The target is the Selenoprotein F/M domain-containing protein from Babesia.

Target sequence: MRSNAAKRIDRMLTFRPMPLNQLKKIEVTYARNNECVSDFVRDLVPLMAYGNKHIVFRTKTVEAEEEEYCALSLNSGSNTTLNLKLYRYPLQILQRILDIAGTEAEDTRNS

Starting nanobody, numbered sequentially along the chain: QVQLQESGGGLVQPGGSLRLSCAASGTAIRLLAMGWYRQAPGKERELVASINLLDITDYAESVEGRFTISRDNVKNTLYLQMNSLKPEDTAMYYCRDRLSNSWGQGTQVTVSS

Predicted complex (target, then binder):
């Protein structure tokens, strides 16, 4: 049974899934006390998953002194790792992922 | 960029009520993770209430049961209903989009006997 929250996400995203065609897998390892990454996982990851069923999402929490990273695996076989301690707010993380894995992330269509 | 403007602050007696508004422009408010923060003189800014994209709300213990966060997607406006106001609620109140870290300029709430 879907929650009221899940129904709300469906309505918000009905028109435009995020363009993440090149992304195969995303693994997010972060500390629970990292507000920025926690907000990213809670609020933006569901929006990324909407309409992008080909993507495997994995999340793992760690202690604050451990490394925090986001590993991106692309369909091309390329791998990129983002240092999650470098971001101050969630849209920075999303924008970086779109730059790496998006087909048409902005008004500029070529990378 | 989202632009945020608060209004609705003022002087009120203890036990009274106020409703703060935060008008958003530049982005639809349903796409934001919003919070109300307050800063009393000489203190650090603190989170008072939040509402995310899924309408999940959270409140500071000091205001739970007295304050209610909500939004109107048609008017593109975030609200904070404040009931049973106390002198310790006196502060400058700010709204914030947590996803982009955009802040309003604030509105003053003063609760005085």
């Amino acid at each position: 049974m879907r929650s009221n929250a899940a129904k709300r996400i469906d309505r918000m995203l009905t028109f435009r899934p995020m363009p993440l065609n090149q992304l195969k897998k995303i693994e997010v390892t972060y500390a629970r006390n990292n507000e920025c990454v926690s907000d990213f996982v809670r609020d933006l990851v569901p929006l990324m998953a909407y309409g992008n069923k080909h993507i495997v999402f994995r999340t793992k929490t760690v202690e604050a002194e451990e490394e925090e990273y986001c590993a991106l695996s692309l369909n091309s076989g390329s791998n990129t790792t983002l240092n999650l301690k470098l971001y101050r707010y969630p849209l920075q993380i999303l924008q970086r992922i779109l730059d790496i894995a998006g087909t048409e992330a902005e008004d500029t269509r070529n990378s | 960029q989202v632009q945020l403007q608060e209004s609705g602050g003022g002087l009120v007696q203890p036990g009274g009520s106020l409703r703060l508004s935060c008008a958003a422009s530049g982005t639809a408010i349903r796409l934001l993770a919003m919070g109300w923060y307050r800063q009393a003189p000489g203190k650090e800014r603190e989170l008072v209430a939040s509402i995310n994209l899924l309408d999940i709300t959270d409140y500071a213990e000091s205001v739970e049961g007295r304050f209610t966060i909500s939004r109107d997607n048609v008017k593109n406006t975030l609200y904070l209903q404040m009931n049973s106001l106390k002198p310790e609620d006196t502060a400058m109140y700010y709204c914030r989009d947590r996803l982009s870290n955009s802040w309003g300029q604030g509105t003053q709430v003063t609760v005085s006997s």

All structures and binding outcomes described here are computed predictions, not measurements.

## Design 1: R98H+S100Q

What happens when the binder's CDR3 loop takes R98H+S100Q? R98 forms salt bridges with target E35 and D39, close to the like-charged target R42, while S100 grazes target Y89 and L91.

Predicted affinity decreases sharply, and the starting design remains the running best. No reliable pose emerges. Histidine, shorter and mostly neutral, may lose the salt bridges, but the two mutations cannot be judged separately.

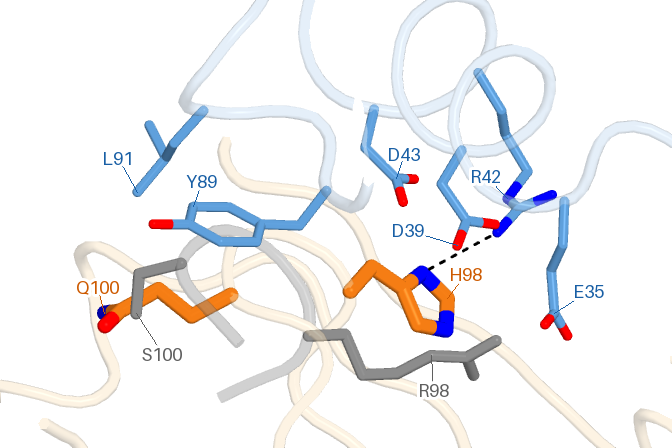
R98H+S100Q, with old side chains in gray, new ones in orange, and target E35, D39, R42, D43, Y89 and L91 in blue. Throughout, dashed lines are the polar contacts of just the one model drawn; the text goes by what most predictions agree on, which may be fewer bonds.

## Design 2: N52S

How does N52S affect CDR2, where binder N52 hydrogen-bonds to target D43?

The mutation is predicted to improve binding, and this design becomes the running best. S52 rests against target R42, the backbone of binder L53 gains a hydrogen bond to target D43, and binder R98 now packs against target E35. The smaller side chain may let the loop settle closer to the target helix.

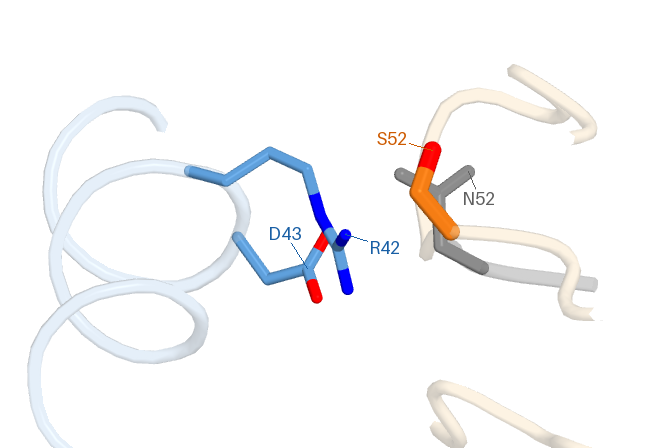
N52S beside target R42 and D43.

## Design 3: S100Y

With N52S carried forward, what does S100Y do? Binder S100 makes only slight contact with target Y89 and L91.

The change is computed to be strongly unfavorable. The binder cannot be placed with confidence, perhaps because an aromatic ring needs more room than this part of the interface offers.

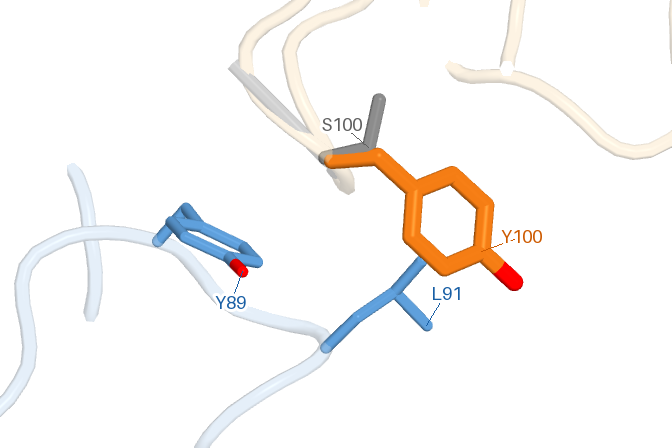
S100Y laid onto the earlier pose, with target Y89 and L91.

## Design 4: L54P

Binder L54 lies against target I9, so what follows from L54P?

Proline is predicted to impair binding severely, and the pose becomes uncertain. It removes leucine's hydrophobic reach and restricts the backbone, either of which could disturb the fit of CDR2.

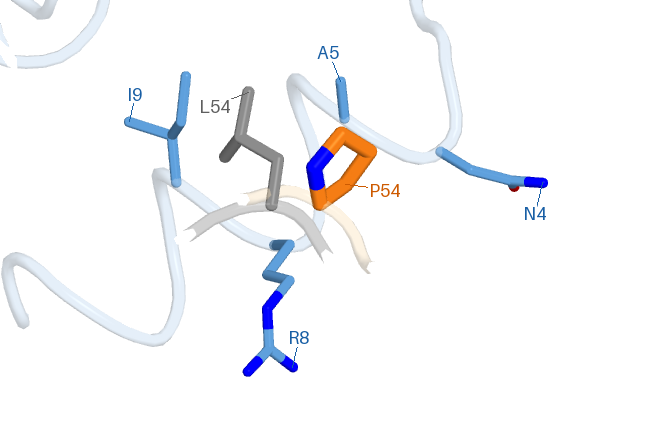
L54P laid onto the earlier pose, with target N4, A5, R8 and I9.

## Design 5: L99V

What is the effect of L99V? Binder L99 nestles among target L44, P90 and L91, and its backbone hydrogen-bonds to that of L91.

Predicted affinity decreases steeply, with no dependable pose. Valine is also hydrophobic, but it is shorter and branches next to the backbone, so it may fail to fill this patch.

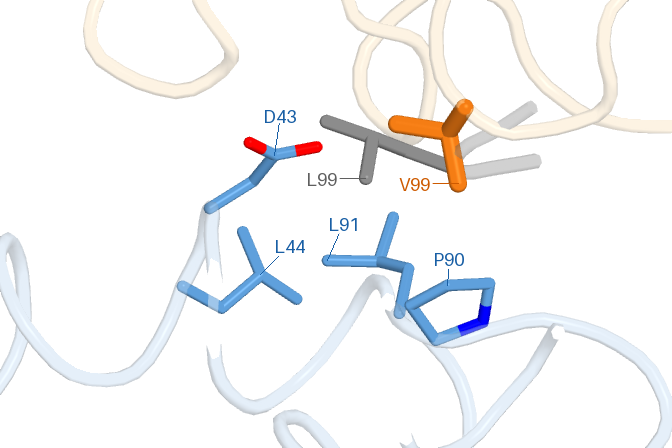
L99V with target D43, L44, P90 and L91.

## Design 6: S52N+R98K

How does the binder respond to S52N+R98K? S52 contacts target R42, while R98 lies along target E35 and forms salt bridges with it and D39.

The pair is computed to be highly unfavorable and yields no trustworthy complex. Restoring asparagine presumably undoes the gain from design 2, but lysine's share of the loss is unknown.

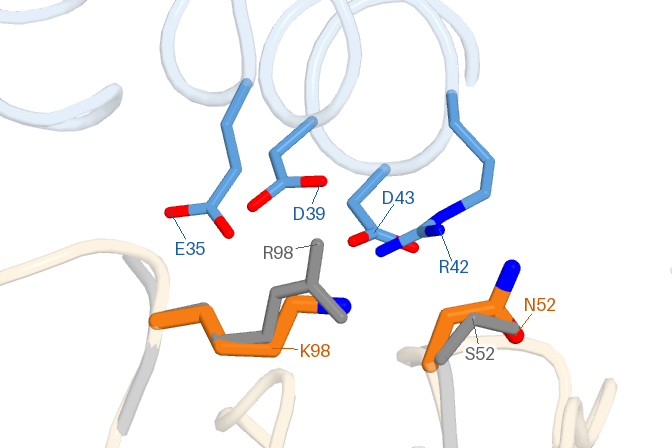
S52N+R98K laid onto the earlier pose, with target E35, D39, R42 and D43.

## Design 7: R98N

What if R98N replaces the binder arginine that pairs with target E35 and D39?

This is predicted to impair binding greatly, and no clear pose is found. Asparagine is short and uncharged, which suggests that these acidic residues need a positive partner long enough to reach them.

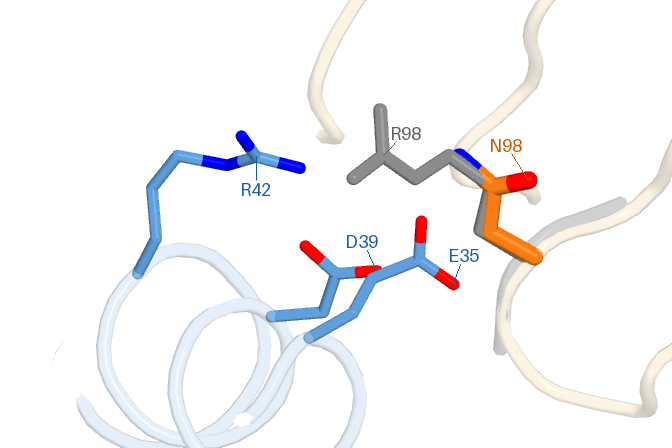
R98N laid onto the earlier pose, with target E35, D39 and R42.

## Design 8: S100R

Binder S100 only brushes target Y89 and L91, so how does S100R fare?

Predicted affinity decreases. R100 forms a salt bridge with target D10 and leans on L91, and the pose shifts. Accommodating the long side chain may cost more than the new contacts return.

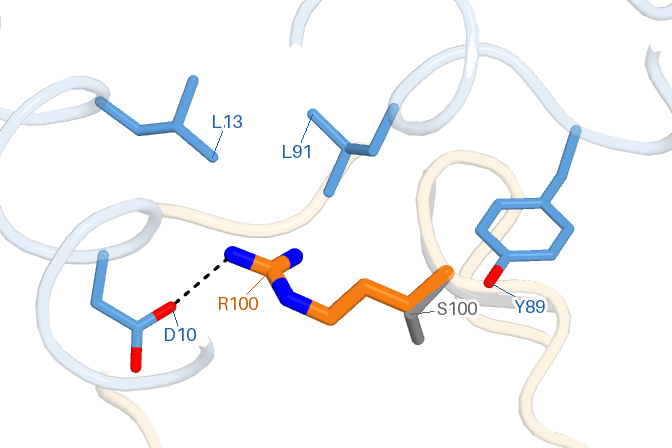
S100R with target D10, L13, Y89 and L91, the old binder laid onto the new pose.

## Design 9: S52L+L99I

What comes of S52L+L99I? Binder S52 sits against target R42, and binder L99 contacts target L44, P90 and L91, with a backbone hydrogen bond to the last.

The combination is computed to be very unfavorable, leaving the binder's placement unresolved. Leucine may crowd position 52, and isoleucine branches near the backbone as valine does. Either or both could be responsible.

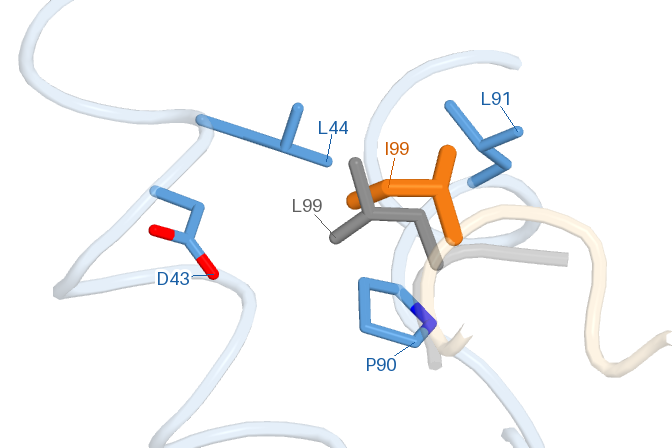
L99I laid onto the earlier pose, with target D43, L44, P90 and L91.

## Design 10: D55Y+S100Y

What do two tyrosines, D55Y+S100Y, do? Binder D55 forms a salt bridge with target R8, and binder S100 skims target Y89 and L91.

They are predicted to impair binding heavily, and no convincing pose results. Tyrosine cannot keep the salt bridge, but S100Y alone already causes a large predicted loss, so the cost of D55Y is unclear.

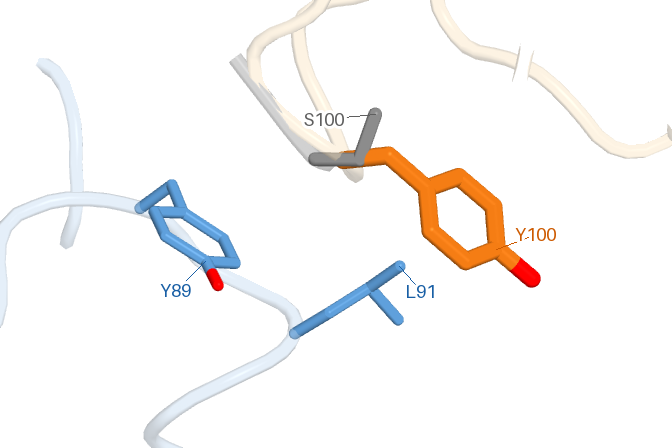
S100Y laid onto the earlier pose, near target Y89 and L91.

## Design 11: L31F+S52G

How does L31F+S52G compare with the running best? Binder L31, in CDR1, lightly touches target M12, while binder S52 rests on target R42.

The pair is computed to be unfavorable. F31 reaches target L13, while G52 makes only faint contact with target R42 and D43. Lost packing at position 52 may outweigh the new contact, though the ring itself could also fit poorly.

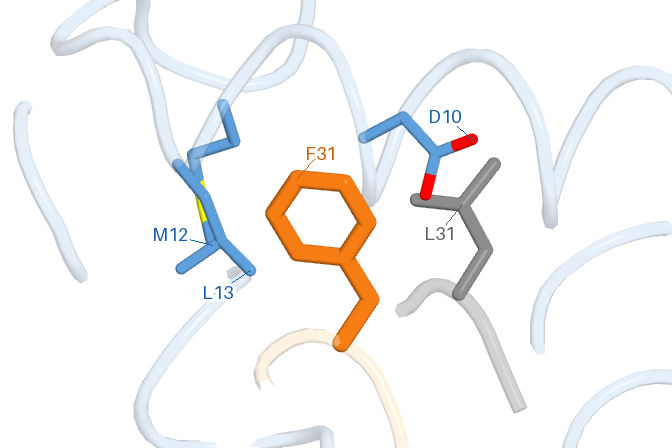
L31F with target D10, M12 and L13.

## Design 12: R98K+S100G

What happens with R98K+S100G? Binder R98 pairs with target E35 and D39 near the positive R42, and binder S100 grazes target Y89 and L91.

Predicted affinity increases, making N52S+R98K+S100G the running best. K98 keeps both salt bridges without the close approach to R42, G100 still only grazes Y89 and L91, and binder framework residue Y37 now packs against E35. Less repulsion or a more adaptable loop could explain the gain, but neither mutation is tested alone.

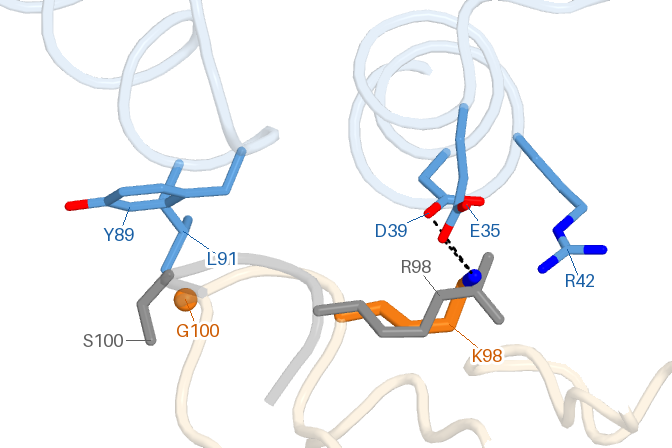
R98K+S100G with target E35, D39, R42, Y89 and L91.

## Design 13: S52Y+G100F

On this new background, what does S52Y+G100F do? Binder S52 contacts target R42, and binder G100 just reaches target Y89 and L91.

The mutations are predicted to impair binding severely, with no reliable pose. Both put rings in place of small residues, so crowding at either site is plausible.

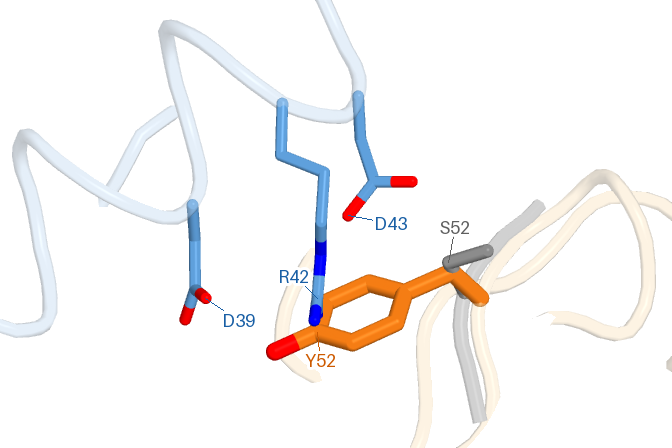
S52Y laid onto the earlier pose, with target D39, R42 and D43.

## Design 14: G100R

How does G100R fare, given that binder G100 has little contact with target Y89 and L91?

Predicted affinity decreases sharply. As in design 8, R100 forms a salt bridge with target D10 and lies against L91 while the pose shifts. The added charge pair apparently does not compensate for moving the rest of the binder.

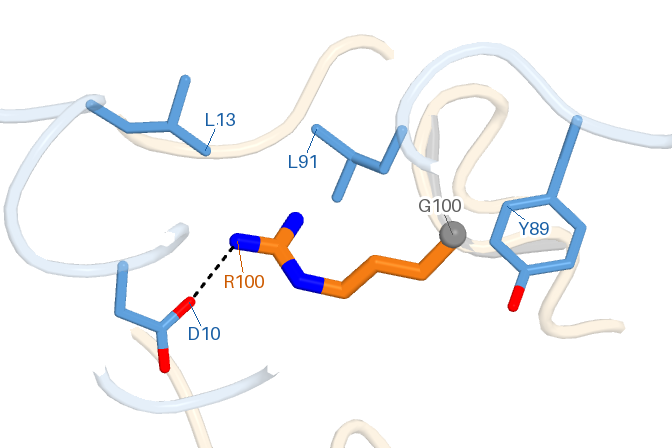
G100R with target D10, L13, Y89 and L91, the old binder laid onto the new pose.

## Design 15: S52N+G100Y

What results from S52N+G100Y? Binder S52 leans on target R42, and binder G100 brushes target Y89 and L91.

This design is computed to be strongly unfavorable, and its pose is uncertain. That agrees with designs 2 and 3, where serine is preferred to asparagine at 52 and to tyrosine at 100, so both mutations may contribute.

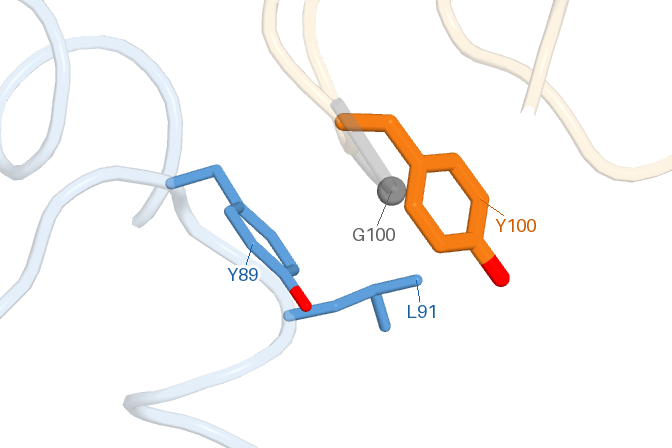
G100Y with target Y89 and L91.

## Design 16: K98H

Binder K98 forms salt bridges with target E35 and D39, so what does K98H change?

Predicted affinity decreases greatly, and the binder has no dependable placement. Like asparagine, histidine probably lacks the reach and steady positive charge to engage both acidic residues.

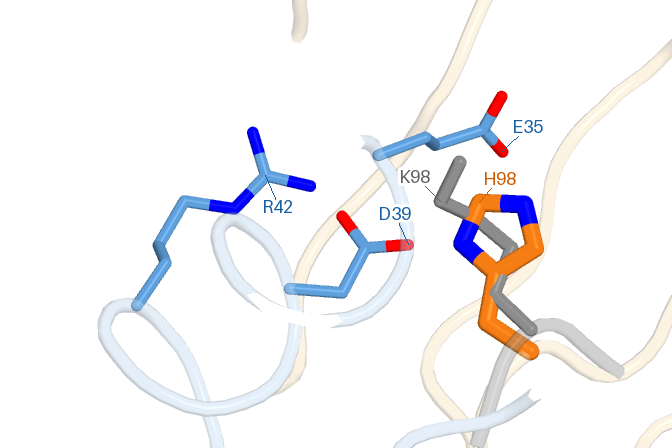
K98H laid onto the earlier pose, with target E35, D39 and R42.

## Design 17: N101G

What is the effect of N101G in CDR3, where binder N101 lies against target Y89?

The mutation is computed to be favorable and joins the running best. G101 retains only slight contact with Y89, so the contacts do not explain the gain. Glycine may allow a backbone shape that suits the neighboring residues.

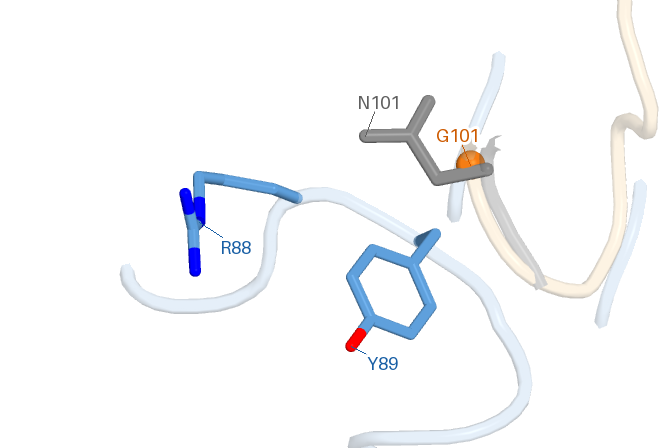
N101G with target R88 and Y89.

## Design 18: G101D

Binder G101 scarcely meets target Y89, so what follows from G101D?

Aspartate is predicted to impair binding substantially, and the running best keeps glycine. D101 packs against Y89, as asparagine does in earlier designs, so contact alone does not account for the result. Reduced backbone freedom or an unpaired negative charge may be the cost.

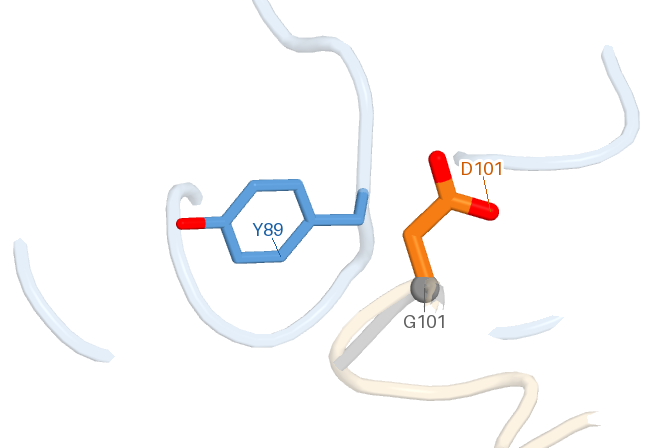
G101D with target Y89, the old binder laid onto the new pose.

## The overall best design

Design 17, carrying N52S+R98K+S100G+N101G, is the overall best. Its predicted affinity increases greatly over the start, and its interface is modelled with moderate confidence.

Final sequence: QVQLQESGGGLVQPGGSLRLSCAASGTAIRLLAMGWYRQAPGKERELVASISLLDITDYAESVEGRFTISRDNVKNTLYLQMNSLKPEDTAMYYCRDKLGGSWGQGTQVTVSS

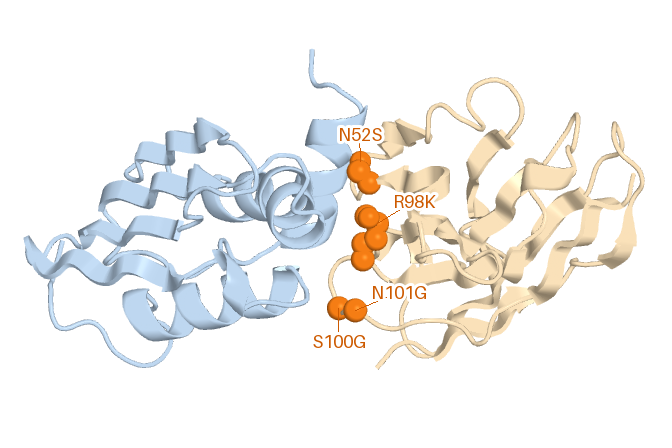
The final complex, with the target in pale blue, the binder in pale orange, and side chains that differ from the start as orange spheres.

## What this target wants from a binder

In CDR3, the predictions favor a long, positive side chain at binder position 98, facing target E35 and D39. The best design uses lysine, with binder R96 and Y37 also engaging E35. Next door, leucine is favored at 99, where it meets target L44, P90 and L91 and makes a backbone hydrogen bond to L91. Positions 100 and 101 do best when small, with glycine at both in the best design.

In CDR2, the predictions favor serine at 52, against target R42, and leucine over proline at 54, against target A5 and I9. Binder L53 contacts target M12 and D43 and makes backbone hydrogen bonds to R8 and D43, while binder D55 pairs with target R8. From CDR1, binder R30 hydrogen-bonds to target R8 and binder L31 contacts target M12. No design isolates the contribution of these last four binder residues.

The predictions argue against short or neutral residues at 98, branching next to the backbone at 99, bulk at 100, aspartate at 101, proline at 54 and, less certainly, large residues at 52. They also caution against adding a salt bridge at the price of a shifted pose.